User: The target is a thioredoxin family protein from Gammaproteobacteria.

Target sequence: MPIIKHLDQQSFTEALFNPEQQGQIAIIYFSASWCQPCKNMQPIFEQLPLYLDSSAINFGIVDIAQSPTLAPMYGIKSVPSIALFNDSRLVAIVAGEVSLQHAITKIRSALPID

Starting binder: QKRKLSEKQKEEVRNAGGMFKRMLRMVKKGANVEDLVEYLSEELGDSWPRKFIERAAEQNNEFIKLVLSQ

A model of the two together, with the target as the first chain:
Amino acid sequence: MPIIKHLDQQSFTEALFNPEQQGQIAIIYFSASWCQPCKNMQPIFEQLPLYLDSSAINFGIVDIAQSPTLAPMYGIKSVPSIALFNDSRLVAIVAGEVSLQHAITKIRSALPID
Amino acid sequence: QKRKLSEKQKEEVRNAGGMFKRMLRMVKKGANVEDLVEYLSEELGDSWPRKFIERAAEQNNEFIKLVLSQ
Repeated sequence: MPIIKHLDQQSFTEALFNPEQQGQIAIIYFSASWCQPCKNMQPIFEQLPLYLDSSAINFGIVDIAQSPTLAPMYGIKSVPSIALFNDSRLVAIVAGEVSLQHAITKIRSALPID
Repeated sequence: QKRKLSEKQKEEVRNAGGMFKRMLRMVKKGANVEDLVEYLSEELGDSWPRKFIERAAEQNNEFIKLVLSQ
């Protein structure tokens, strides 16, 4: 069963740099408590593990108010955003409220997954 | 007693994006927290409430000072 972790500064770092089973690809949702579109997009983000090969992917959620160094560190200028990491490097951002299919399409185009 | 960055944190800093790298350069050249508030306000002001921009500037300043102390 895929697990989506709510990340703080330390666990965010661990999600990017775990080289064993899941440490090379991470899909991270950036959200904030003041952000109504984030509440709308979160259930869409939470469905992604059902449509992607989740055995090799770390899924996480960041609240930018709780971990305020992370968004600037990775160039996240707005919420909601899904940040796509390959080999600890940011390779793409899916910004805004998007449909599930749009998110899947963007993720598959940016990451080496099926 | 100085805190040390883990190897994972050092790699995170090396891979950091342009906003963080710009703030790191600013602090290295003597910028203070208010300078970081101004910079982040220009970059993020439409997306973030002012109080979170101020908190982010303070926390980035502290982390950057740790990075520069290594």

Model: All structures and binding outcomes here are computed predictions, not measurements.

User: What do the binder mutations E43->Q in helix 3 and A56->V in helix 4 do?

Model: This mutant scores far below the start, our baseline. Originally, E43 forms a salt bridge with target K77, and A56 rests on target P68. The mutant cannot be placed reliably, so neither mutation can be singled out.

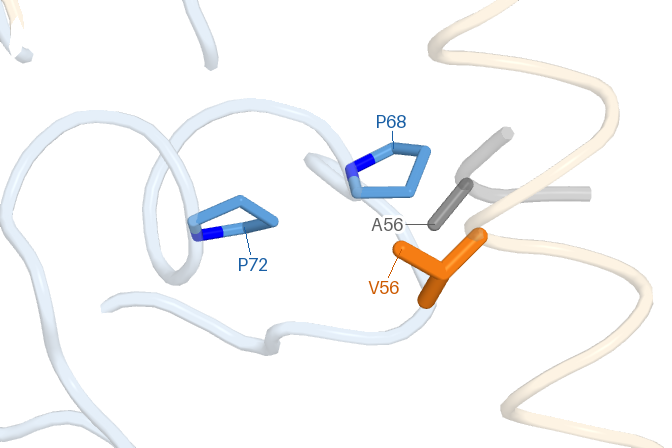
A56->V beside target P68 and P72, with the old side chain gray, the new orange and target residues blue. Dashes in these pictures mark polar contacts in a single prediction; only those that persist from model to model count as bonds in the text.

User: What about W48->I in the loop after helix 3, with F52->W in helix 4?

Model: The pair is predicted to be deleterious. Binder W48 lies against target W34, I64, A71 and P72, while binder F52 meets target W34 and A65. Reshaping both may spoil this nonpolar fit, though the new arrangement is uncertain.

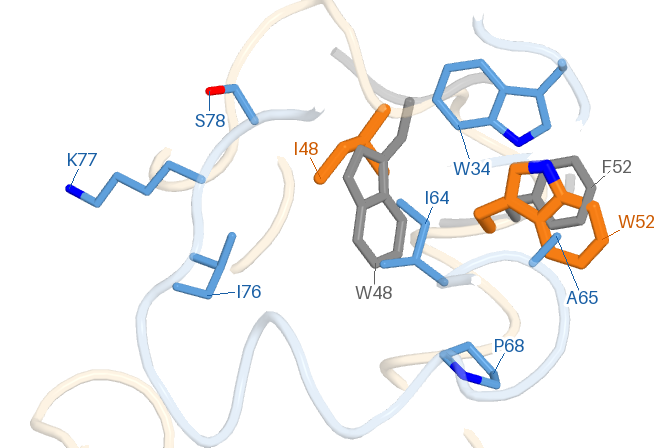
W48->I and F52->W near target W34, I64 and A65.

User: And L40->S in helix 3, with R55->F in helix 4?

Model: It scores far below the baseline, without a dependable structure. Serine offers little to replace leucine's packing on target P72. Phenylalanine might cover target P68 as arginine does, but cannot reproduce its hydrogen bond to the target's A65 backbone.

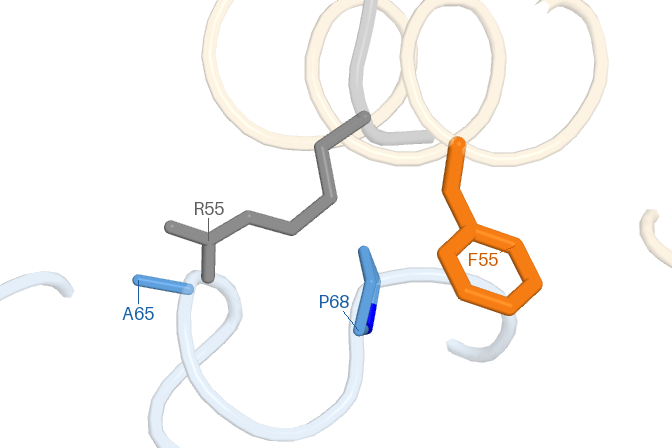
R55->F overlaid on the baseline pose, beside target A65 and P68.

User: How do K8->A in helix 1 and Q59->K in helix 4 fare?

Model: They are predicted to be strongly beneficial and form the new baseline. Binder position 8 keeps target F17 but leaves T13, while position 59 stays on target P68. Elsewhere, binder W48 gains packing on target K77 and S78 and a hydrogen bond to the K77 backbone, while binder E11 loses its bond to target S88. A better-seated loop may explain the gain, but either mutation could be responsible.

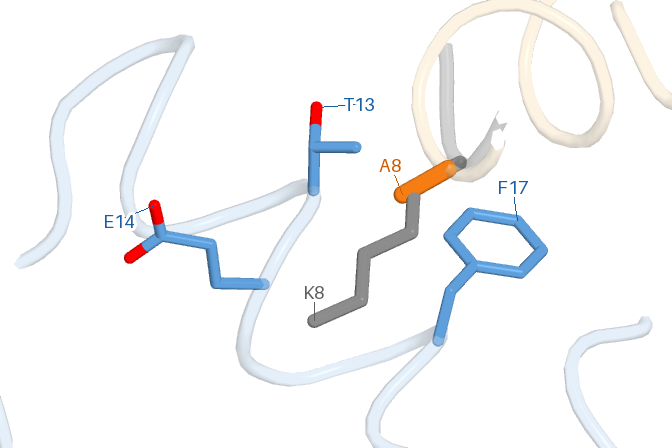
K8->A beside target T13, E14 and F17.

User: What about M23->Q in helix 2, with L40->I?

Model: This mutant falls far below the baseline. Both methionine and glutamine only graze target P72, while isoleucine loses most of leucine's contact with it. Branching nearer the backbone may fit poorly there, though the polar glutamine could also contribute.

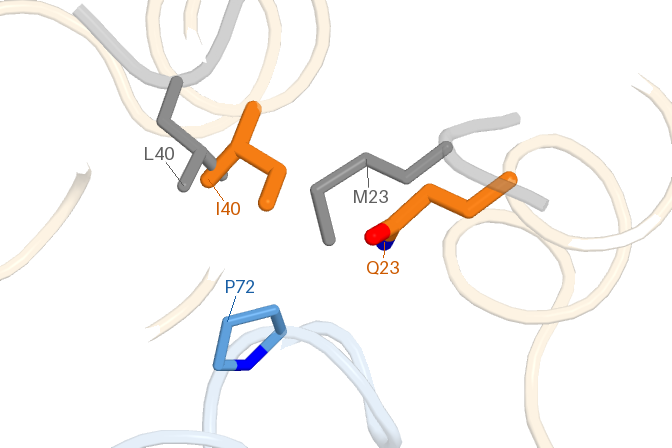
L40->I and M23->Q beside target P72.

User: And P49->V alone, in the loop?

Model: The prediction is strongly deleterious, with no reliable binding arrangement. Binder P49 sits against target W34, and its rigid ring probably also shapes the loop in a way valine cannot.

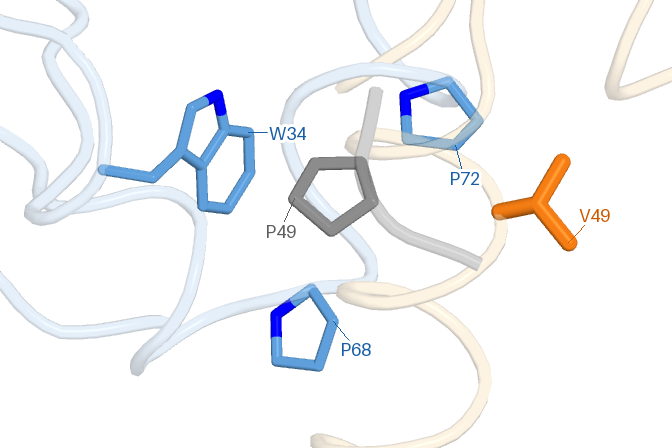
P49->V overlaid on the baseline pose, near target W34, P68 and P72.

User: What happens with E12->Y in helix 1, plus L40->I?

Model: It scores far below the baseline. Binder E12 hydrogen-bonds to target T13 and Y74, and a bulky ring may not suit that geometry. However, the leucine on target P72 changes too, and the new contacts are uncertain.

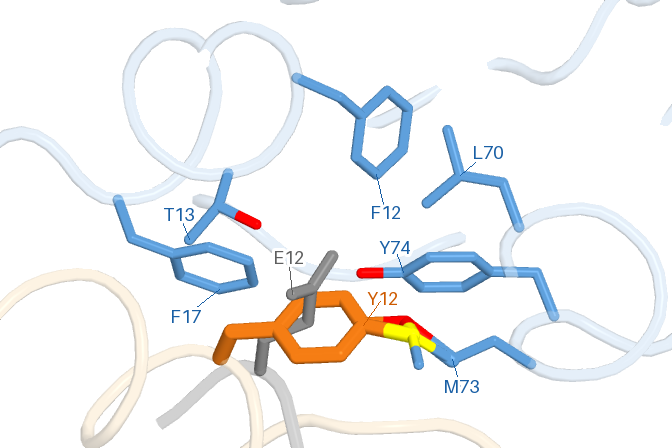
E12->Y among target T13, F17, M73 and Y74.

User: How about E43->W with P49->F?

Model: Together they are predicted to be highly deleterious. Large aromatics replace both the salt bridge to target K77 and the proline against target W34. No trustworthy pose emerges, but the valine result suggests that losing proline could suffice.

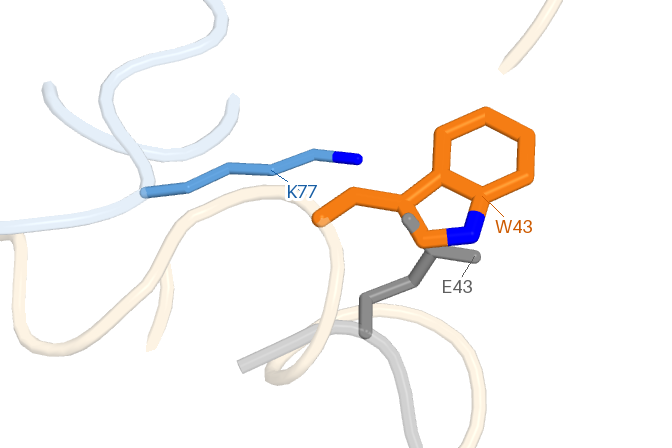
E43->W overlaid on the baseline pose, beside target K77.

User: What does W48->Y do?

Model: It scores far above the baseline and is carried forward. Tyrosine gives up target W34 and A71, keeps I64, K77 and S78, and reaches V79. Tryptophan's hydrogen bond to the target's K77 backbone gives way to bonds with the I76 and S78 backbone, while binder S47 takes over at K77. The smaller, hydroxyl-tipped ring seems well matched to a site combining nonpolar surface with available backbone groups.

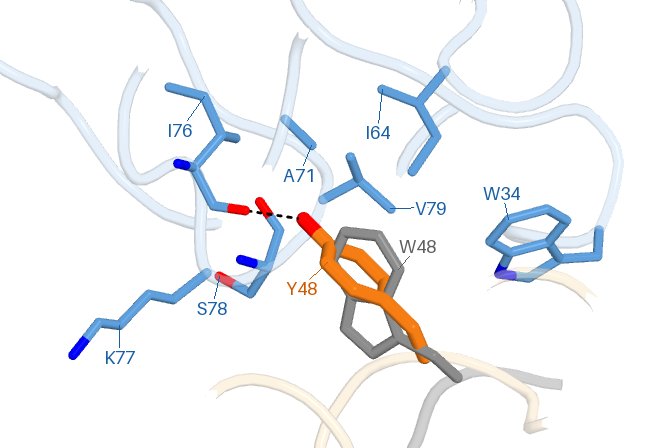
W48->Y among target W34, I64, I76, K77, S78 and V79.

User: And M23->L?

Model: It is predicted to be neutral, so methionine stays. Either side chain only brushes target P72, which probably leaves little for this hydrophobic swap to change.

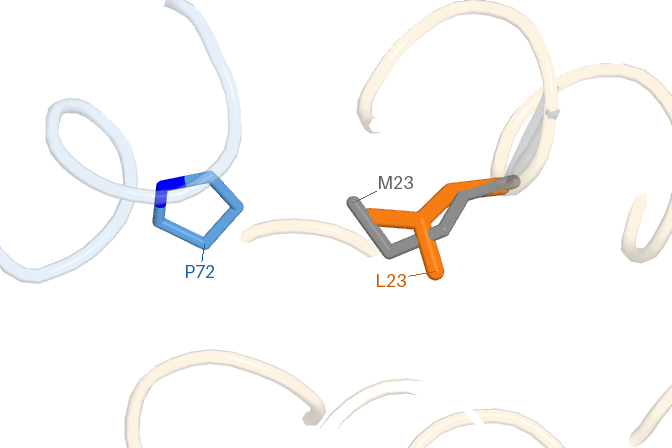
M23->L beside target P72.

User: What about the loop mutations S47->N and Y48->W?

Model: This mutant scores far below the baseline. Asparagine loses serine's hydrogen bond to the target's K77 backbone and its packing on S78. Tryptophan bonds to target K77 again but forfeits the I76 and S78 bonds. That reversal alone could account for the drop.

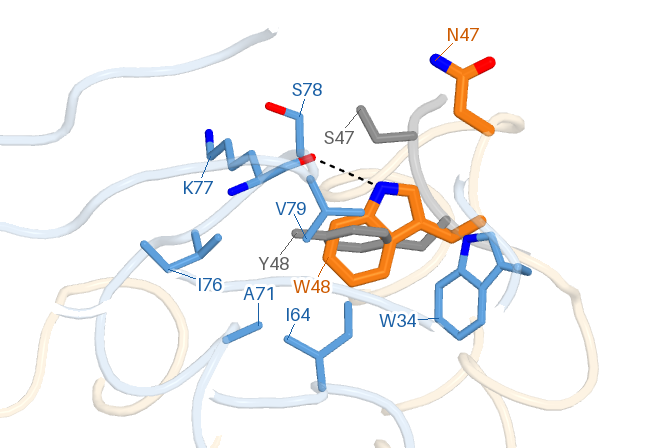
Y48->W and S47->N near target W34, I76, K77 and S78.

User: And E43->I with Y48->I?

Model: A strongly deleterious effect is predicted. Binder I43 touches target K77 without a salt bridge. Binder I48 meets target W34 and I64 but loses tyrosine's backbone bonds, suggesting that hydrophobic contact alone is insufficient, although the mutations are not separated.

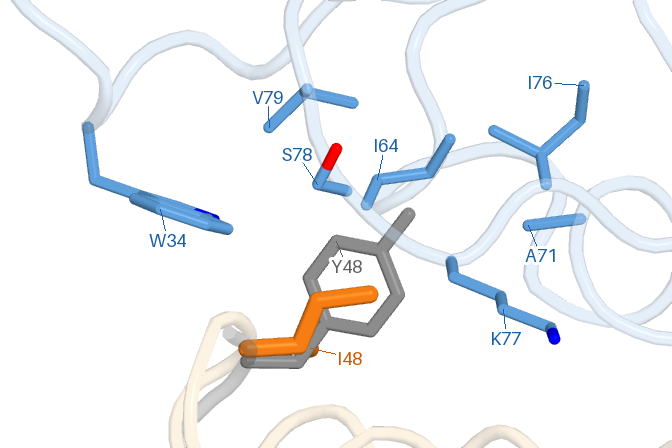
Y48->I near target W34, I64, I76 and S78.

User: How do E12->Q and E43->A fare?

Model: They are predicted to be beneficial, and both join the baseline. Glutamine keeps glutamate's hydrogen bonds to target T13 and Y74 without the charge. Alanine hardly reaches target K77, so that salt bridge appears dispensable. Binder N15, M19 and Y48 gain packing on target S88, G75 and I76, respectively. Which mutation helps is unresolved.

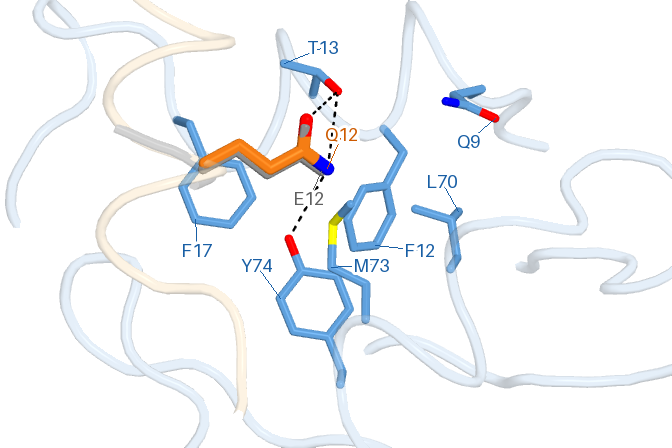
E12->Q among target T13, F17, M73 and Y74.

User: What about Y48->F with A56->W?

Model: The mutant lands far below the baseline. Phenylalanine retains much of tyrosine's packing but, lacking the hydroxyl, loses the bonds to target I76 and S78. Tryptophan keeps alanine's contacts with target P68 and P72 and adds I64 and A71, including a bond to the I64 backbone. The missing hydroxyl, the added bulk or both may be costly.

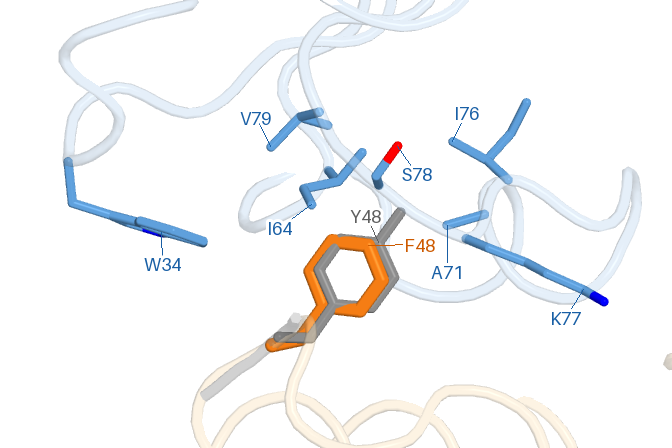
Y48->F near target I64, I76, S78 and V79.

User: And M19->S in helix 2, with R55->L?

Model: That scores below the baseline. Binder M19 spans target P72, G75 and K77, whereas the short serine scarcely reaches P72. Leucine keeps arginine's contact with target P68, so lost methionine packing is a plausible cause, though not an isolated one.

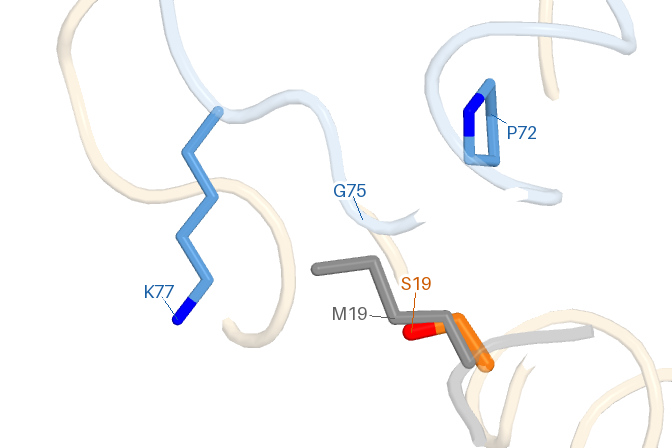
M19->S beside target P72, G75 and K77.

User: What does Q12->F do alone?

Model: It is predicted to be strongly deleterious. The ring adds packing on target F12, L70 and Y74 but cannot hydrogen-bond to T13 and Y74. Those polar bonds seem to matter more than extra nonpolar contact.

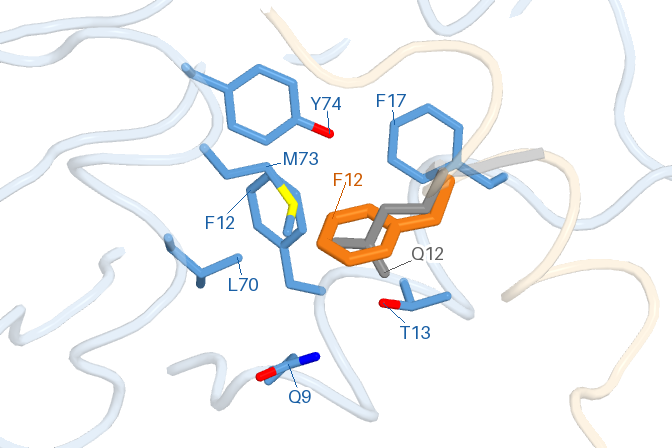
Q12->F among target F12, T13, L70 and Y74.

User: And F63->Y in helix 4?

Model: It scores about level with the baseline, which keeps phenylalanine. Both rings rest on target M73, and the hydroxyl apparently adds nothing useful.

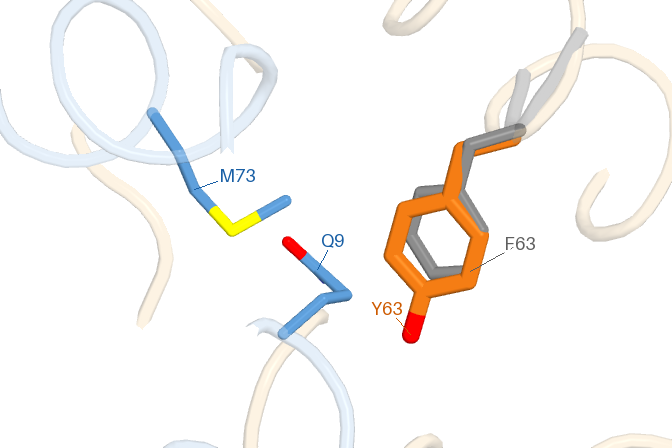
F63->Y near target Q9 and M73.

User: What about Q12->Y, with A16->F in the loop after helix 1?

Model: This pair is predicted to be highly deleterious. In the baseline, Q12 bonds to target T13 and Y74, and A16 just skims target M73 and Y74. Two rings may crowd this patch, but the mutant's placement is too uncertain to tell.

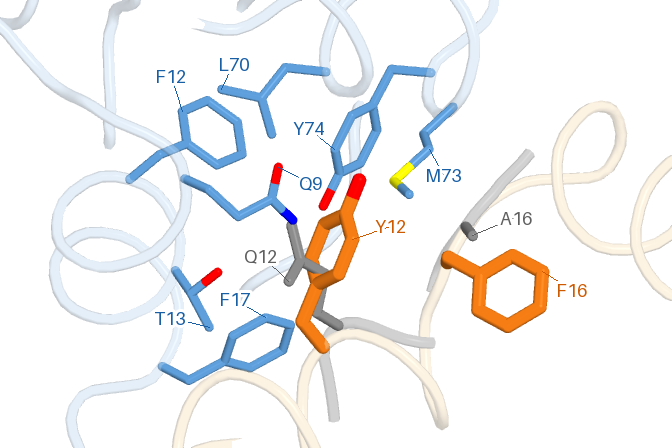
Q12->Y and A16->F near target T13, F17, M73 and Y74.

User: Which design comes out best overall?

Model: The one carrying K8->A, E12->Q, E43->A, W48->Y and Q59->K, which scores far above the start and has a confidently predicted interface.

Its sequence: QKRKLSEAQKEQVRNAGGMFKRMLRMVKKGANVEDLVEYLSEALGDSYPRKFIERAAEKNNEFIKLVLSQ

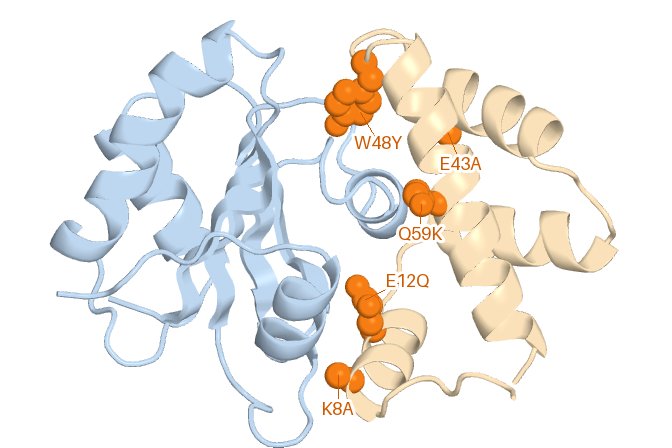
The final complex, with the target pale blue, the binder pale orange and side chains that differ from the start as orange spheres.

User: What does this target want from a binder?

Model: The predictions most clearly favor tyrosine at binder position 48, bonding to the target's I76 and S78 backbone, and proline at 49, against target W34. At position 12 they favor a flexible polar side chain such as glutamine, able to bond to target T13 and Y74.

Paired mutations give less direct support for methionine at binder position 19 and leucine at 40 around target P72, serine at 47 by target K77, and a small residue at 56 by target P68. Binder A8 and K59 are favored together, and position 43 need not be charged.

The predictions argue against aromatics at binder position 12, replacing the loop proline, and trading well-placed hydrogen bonds for hydrophobic bulk.